Editing a nanobody against a bacterial acetyltransferase

Target acetyltransferase: MISTHNNAKLIIGSNCGFSGTVIGCFSEIIIESNVKCGANTLITDGDWHFNDVRSSPPRPIYIEENVWIGVNVIVLKGVRIGRNSVIGAGSVVTKNIPSNVIAAGNPCRVIKKITHFDNA

Starting nanobody: QVQLQESGGGLVQAGGSLRLSCAASGSTSDSDFWTWYRQAPGKQREWVATMRSENKKTYASSVEGRFTLSRDNAKNTVYLQMNSLKPEDTAVYYCNLNAGFEDYWGQGTQVTVSS

Predicted structure:
């Protein structure tokens, strides 16, 4: 399911895979190439109840190339996920995630660096 | 610690131009994202434009083609060139810097477009 407001921009790169992902775009969501999202993932750059005083303004989300997002992950407003990173299943991503890491949890935190690209 | 200062706002007639500046004091990175927001009276603050790099700039549909982002790395400053201004562009414009663990906001600069 995709919901995009009038002034908002949603850009999805090539070779992305989504399995029942909900995207709520109220400002800007850019998902670069080769991003895979597991089932029941929510990506939303805003609070859905704009009339509530506890709501704060939308803030863009950026998911860089070759990111793997596990099942049941929530990516919240203002988050940038760096290239090649892996987000563990069930995570709530509230802050930026660097490139080339495995991160997980609620709130999502870096667990370790990815070194699979080194030649042995 | 980063502090942001917006400048360049003012009163302008419709069809006119203004250039807003957002200068950062302190260390910034080429990987930091610079975002402009605006807030008209009685409305929620809304996204206007984002610079992710010199080659990766995105604009809200209502300003695309009229507003242009640029950067001066030596001055640690981002500019929003606003052309063909309309009365509906009247707002306080805020700069935001997303610097990883933290994000920073300026105090805002008033832009008023008269008909």
């Amino acid at each position: 399911m995709i919901s995009t407001h009038n002034n908002a921009k949603l850009i999805i790169g090539s070779n992305c895979g989504f399995s029942g992902t909900v995207i709520g775009c109220f400002s800007e969501i850019i998902i670069e190439s080769n991003v895979k999202c597991g089932a029941n993932t929510l990506i939303t750059d805003g609070d859905w109840h704009f009339n509530d005083v506890r709501s704060s303004p939308p803030r863009p989300i950026y998911i860089e190339e070759n990111v793997w997002i596990g099942v049941n992950v929530i990516v919240l407003k203002g988050v940038r996920i760096g290239r090649n990173s892996v987000i563990g299943a069930g995570s709530v991503v509230t802050k930026n995630i660097p490139s080339n890491v495995i991160a997980a949890g609620n709130p999502c935190r870096v667990i370790k660096k990815i070194t699979h690209f080194d030649n042995a | 610690q980063v502090q942001l200062q917006e400048s360049g706002g003012g009163l302008v007639q419709a069809g006119g131009s203004l250039r807003l500046s957002c200068a950062a004091s302190g260390s910034t990175s080429d990987s930091d994202f610079w975002t402009w927001y605006r807030q008209a009276p009685g409305k929620q603050r809304e996204w206007v434009a984002t610079m992710r790099s010199e080659n990766k700039k995105t604009y809200a549909s209502s300003v695309e083609g009229r507003f242009t982002l640029s950067r001066d790395n030596a001055k640690n400053t981002v500019y929003l060139q606003m052309n063909s201004l309309k009365p509906e562009d009247t707002a306080v414009y805020y700069c935001n810097l997303n610097a990883g663990f933290e994000d920073y906001w300026g105090q805002g600069t008033q832009v008023t477009v008269s008909s």

The site spans target strands carrying K9, E28, I30, Y62 and R80, and loops carrying E32, P57, R59, P60 and N96. The nanobody meets it with all three CDR loops and with framework residues such as Y37 and W47. Numbering is sequential along each chain, and edited residues always belong to the binder. All structures and binding outcomes here are computed, not measured.

Q: What is predicted to happen to binding if we go with Y59->S?

A: It stays roughly unchanged, so the starting design remains the running best. This CDR2 position hydrogen bonds to target K9 through its backbone, which serine does too, so the ring seems dispensable. Elsewhere, binder Q44 and F101 gain contacts with target S55 and N96, respectively.

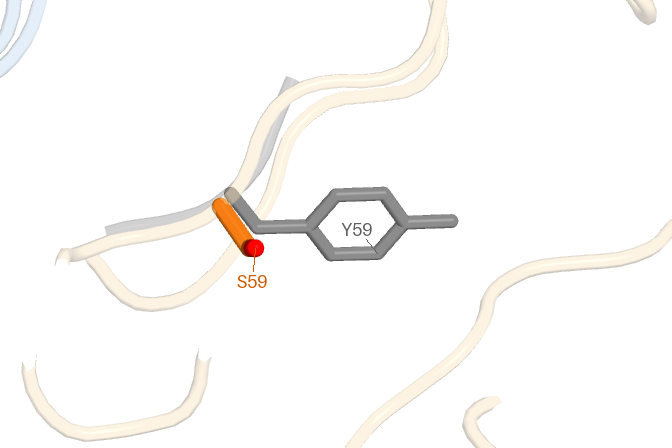
Y59->S, with no target residue near enough to draw; close-ups show old side chains in gray, new ones in orange and target residues in blue. The close-ups each come from a single predicted structure, whose polar contacts are dashed; some don't hold up in repeat predictions, and the text doesn't count them.

Q: Is the N55->G/K57->T candidate predicted to bind more tightly than the running best?

A: Yes, far more tightly, and it becomes the running best. Neither CDR2 position contacts the target steadily before or after. Elsewhere, binder N98 switches its hydrogen bond from target N96 to R80, F101 settles against target R80 and G82, and K56 loses its salt bridge to target E32. Glycine may ease the loop's turn, but neither edit can be credited alone.

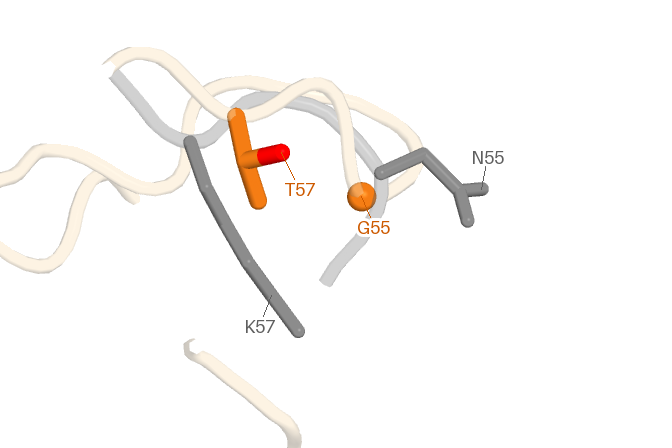
N55->G/K57->T, with no target residue near enough to draw.

Q: Is the predicted effect of A99->K on affinity enhancing, neutral or detrimental?

A: Neutral, and the edit is dropped. Neither side chain at this CDR3 position engages the target steadily, so the added charge probably finds no partner. Binder T50 loses a hydrogen bond to target E28 without evident cost.

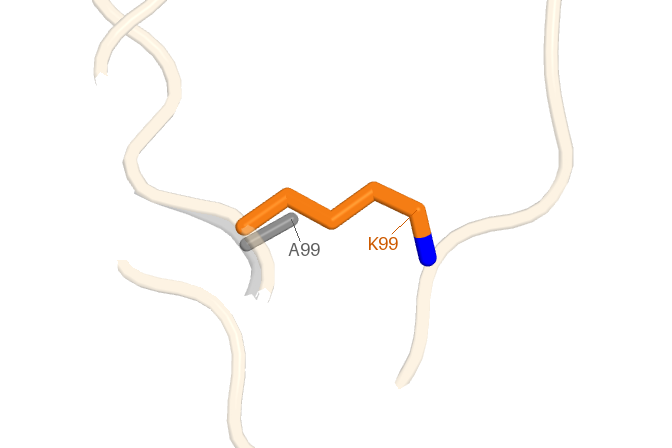
A99->K, with no target residue near enough to draw.

Q: What happens to predicted binding with R52->Y/D103->S?

A: It gets much weaker, and the running best stands. In CDR2, R52 lies against target I30 and Y62 and pairs with E32. In CDR3, D103 pairs with target R59 and hydrogen bonds to N96. The candidate cannot be placed confidently, plausibly because both charges are gone.

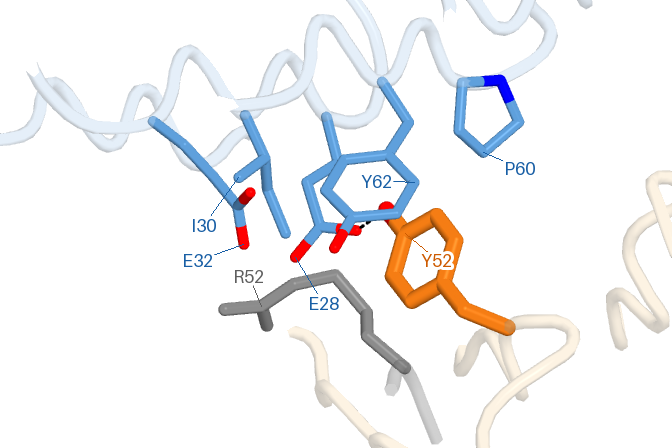
R52->Y with target E28, I30, E32, P60 and Y62.

Q: Does T35->R/S53->G give tighter modelled binding than the running best?

A: No, it is much weaker, and both edits are discarded. T35 in CDR1 only grazes target Y62, whereas arginine pairs with target E28 and rests on P60. Glycine in CDR2 gives up a faint contact with target R80. Meanwhile, binder T50 loses its hold on target Y62, and D103 its salt bridge to target R59. The long arginine may disturb its neighbors, though glycine could also contribute.

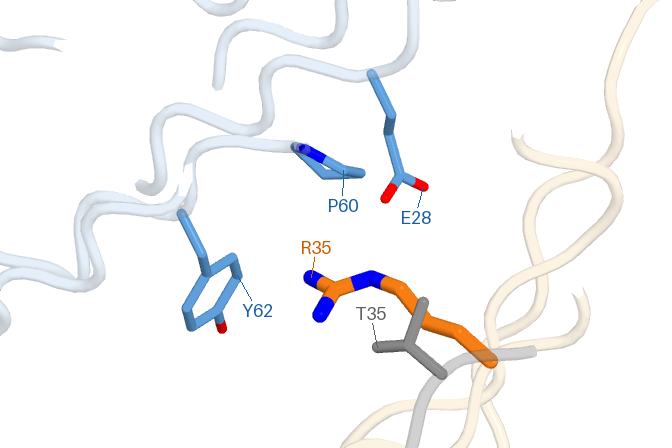
T35->R with target E28, P60 and Y62.

Q: How would you classify the predicted effect of F33->E/T58->V: enhancing, neutral or detrimental?

A: Strongly detrimental, so neither edit is kept. The CDR1 ring of F33 rests on target Y62 and R80, and T58 in CDR2 hydrogen bonds to target E28. Glutamate lacks that flat face and valine lacks a hydroxyl; either change could explain why no reliable pose emerges.

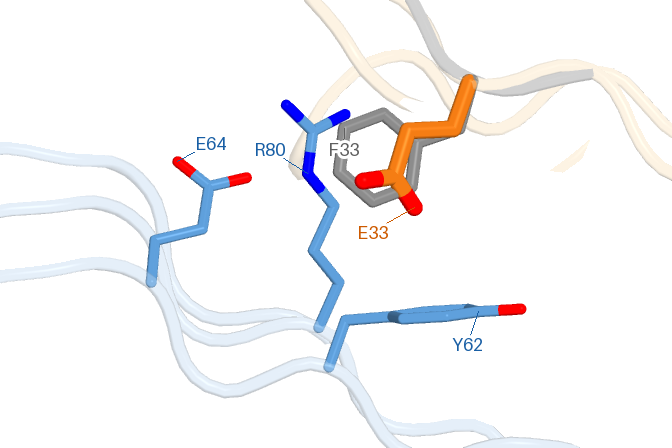
F33->E, laid onto the earlier design's pose, with target Y62, E64 and R80.

Q: What is expected to happen to binding if we go with S31->W?

A: It weakens sharply, and the edit is set aside. S31 in CDR1 hydrogen bonds to target R80 through its backbone. Tryptophan could in principle do likewise, yet its complex is uncertain. The contacts don't explain this, though such bulk may unsettle the loop.

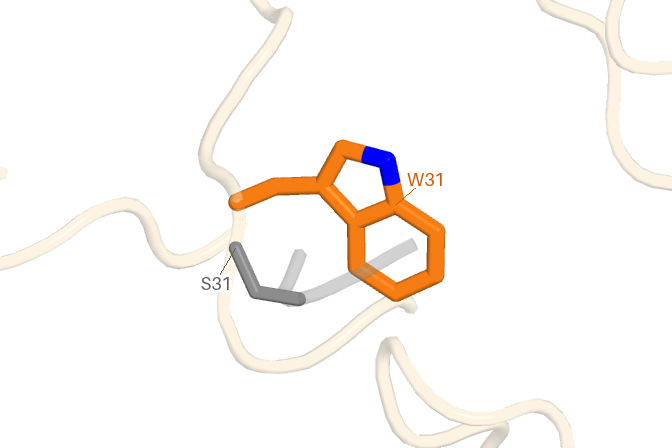
S31->W, laid onto the earlier design's pose, with no target residue near enough to draw.

Q: Is the S53->N/F101->W candidate expected to bind more tightly than the running best?

A: No, less tightly, so the running best stays. CDR2 position 53 trades a glancing contact with target R80 for one with E32. In CDR3, tryptophan keeps phenylalanine's packing against target R80, G82, N96, I97 and P98, and its backbone hydrogen bond to N96. These similar contacts leave the decline unexplained.

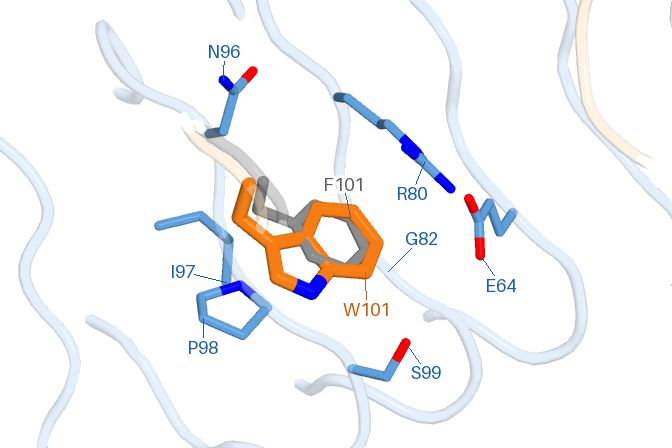
F101->W with target E64, R80, G82 and N96 through S99.

Q: Is the computed effect of T58->P/Y59->M enhancing, neutral or detrimental?

A: Severely detrimental, and the pair is dropped. No dependable pose remains for CDR2, which hydrogen bonds to target E28 through T58 and to target K9 through the Y59 backbone. Since serine is tolerated at 59, proline is the likelier cause: it removes the hydroxyl and constrains the backbone.

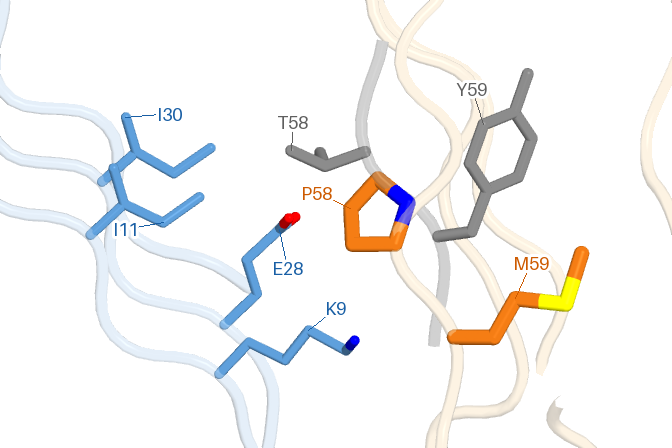
T58->P/Y59->M with target K9, I11, E28 and I30.

Q: What happens to modelled binding if we go with S53->V/D103->S?

A: It is about the same, and the running best is retained. Valine in CDR2 makes fuller contact with target R80, while serine in CDR3 merely leans on target R59, without the salt bridge. The pose shifts: binder S31 and D32 gain hydrogen bonds to target N96, and Y37 and Q44 leave target P60 and P57. D103 thus seems replaceable in this setting, which points toward R52->Y in the earlier pairing.

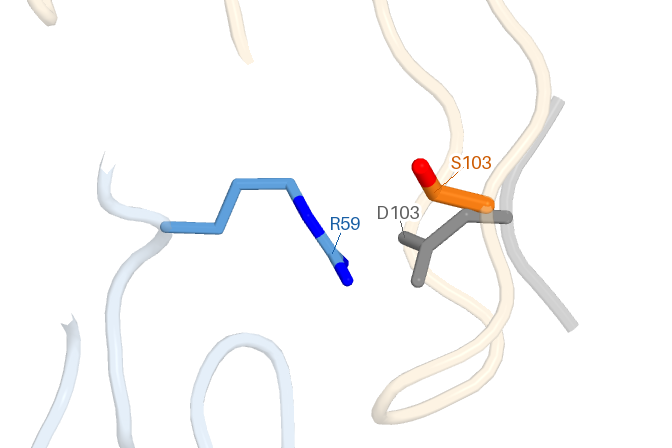
D103->S with target R59, the old binder laid onto the new pose.

Q: Is the G100->N candidate predicted to bind more tightly than the running best?

A: Yes, and it becomes the running best. Neither residue at this CDR3 position touches the target steadily, so contacts offer no explanation. Replacing a flexible glycine may steady the neighboring F101.

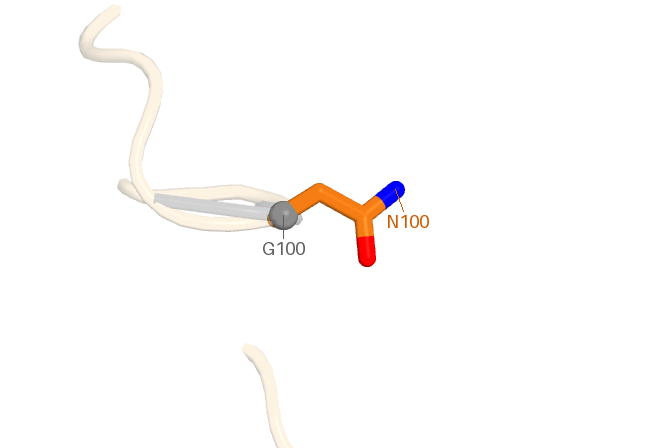
G100->N, with no target residue near enough to draw.

Q: Classify the predicted effect of Y59->L/N98->F: enhancing, neutral or detrimental?

A: Strongly detrimental, and neither edit carries forward. The binder's placement becomes uncertain. Leucine could preserve the CDR2 backbone bond to target K9, but phenylalanine's side chain cannot replace the hydrogen bond from N98 in CDR3 to target R80. That makes N98->F the likelier cause.

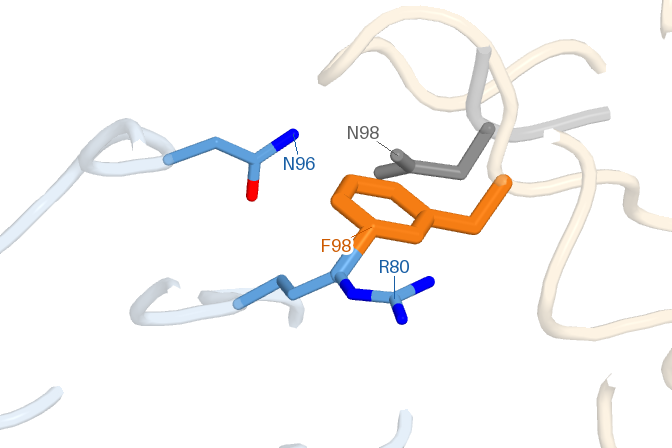
N98->F with target R80 and N96.

Q: What is predicted to happen to binding with S31->E/F33->Y?

A: It improves, giving a new running best. In CDR1, glutamate keeps the backbone bond to target R80 and adds a salt bridge to R83. Tyrosine preserves the packing on target Y62 and R80 while its hydroxyl bonds to target E64. Both add complementary polar contacts, so either may help. Elsewhere, binder T58 gains packing on target E28, and S61 trades a backbone bond to target N7 for packing.

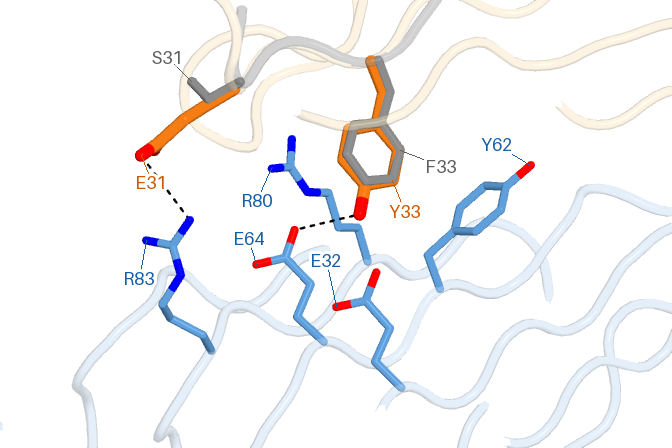
S31->E/F33->Y with target E32, Y62, E64, R80 and R83.

Q: Does Y33->T/F101->Y give tighter predicted binding than the running best?

A: No, it is far weaker, and both edits are discarded. No convincing complex emerges. Threonine probably cannot cover target Y62 and R80 or reach target E64 as the CDR1 ring does. The new CDR3 hydroxyl may also fit poorly where F101 lies against target G82, I97 and P98.

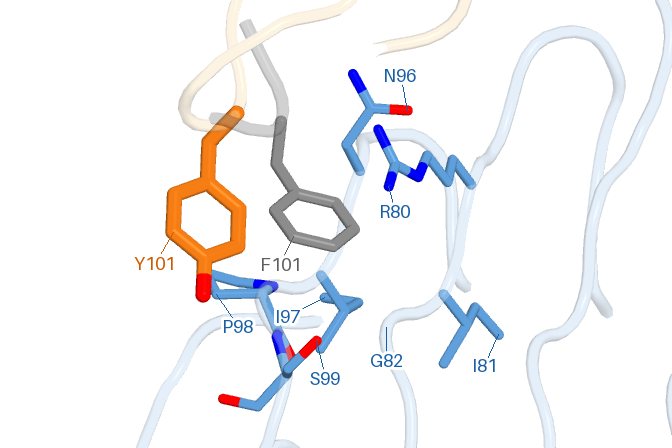
F101->Y, laid onto the earlier design's pose, with target R80 through G82 and N96 through S99.

Q: Is the modelled effect of E31->D on affinity enhancing, neutral or detrimental?

A: Neutral, so glutamate stays. The shorter aspartate keeps CDR1's backbone bond to target R80 but loses the salt bridge to R83. That bridge therefore seems to add little, hinting that Y33 matters more in the earlier gain, although negative charge at 31 may still help.

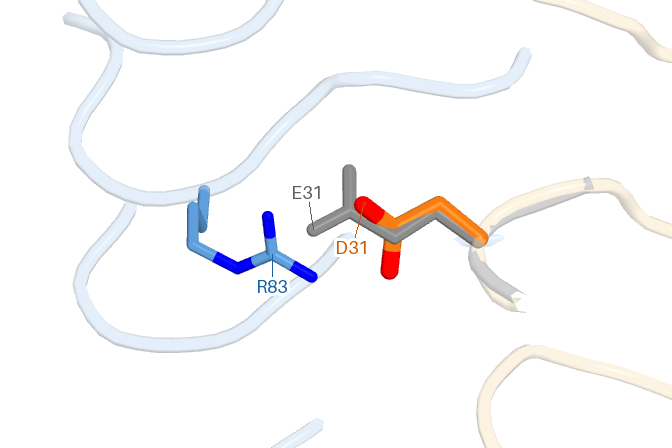
E31->D with target R83.

Q: What happens to computed binding if we go with R52->M/N98->E?

A: It gets much weaker, and the running best stands. The candidate finds no trustworthy pose. Methionine in CDR2 might cover target I30 and Y62 but cannot pair with E32. Glutamate in CDR3 could suit target R80 in charge, yet may be too long to replace the N98 hydrogen bond. Their effects cannot be separated.

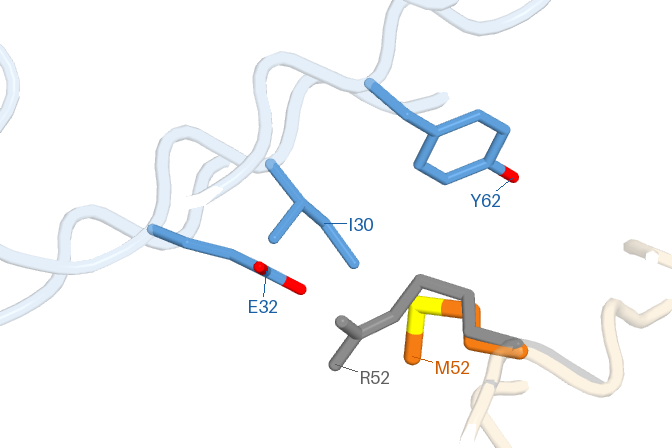
R52->M, laid onto the earlier design's pose, with target I30, E32 and Y62.

The overall best carries S31->E/F33->Y/N55->G/K57->T/G100->N. It has a confidently modelled interface and is predicted to bind far better than the start.

Final nanobody: QVQLQESGGGLVQAGGSLRLSCAASGSTSDEDYWTWYRQAPGKQREWVATMRSEGKTTYASSVEGRFTLSRDNAKNTVYLQMNSLKPEDTAVYYCNLNANFEDYWGQGTQVTVSS

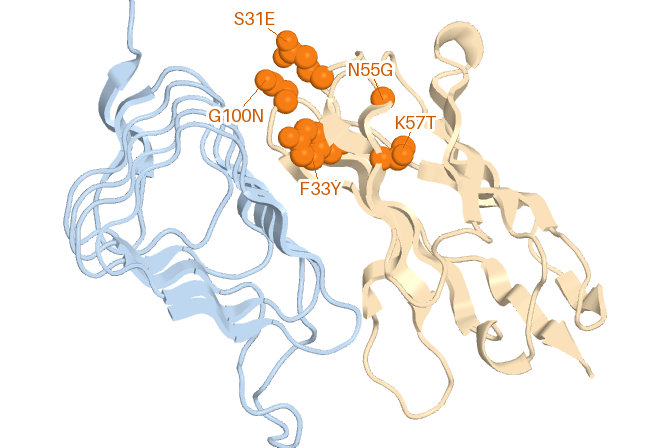
The final complex, with the target pale blue, the binder pale orange and side chains that differ from the start as orange spheres.

The predictions favor an aromatic ring at binder 33 over target Y62 and R80, with tyrosine also reaching target E64. They favor binder R52 opposite target E32, a hydroxyl at 58 for target E28, N98 for target R80, and F101 against the target patch around P98. These preferences come from paired edits and remain tentative. Binder Y37, Q44, R45 and W47 cover target P57 and P60, but are untested.

Binder 31 and 59 bond through their backbones, accepting either acid at 31 and serine at 59. Away from direct contact, the predictions favor G55 with T57, and N100. They disfavor tryptophan at 31 and combinations that remove the ring at 33, put arginine at 35, enlarge F101 or replace R52, T58 or N98.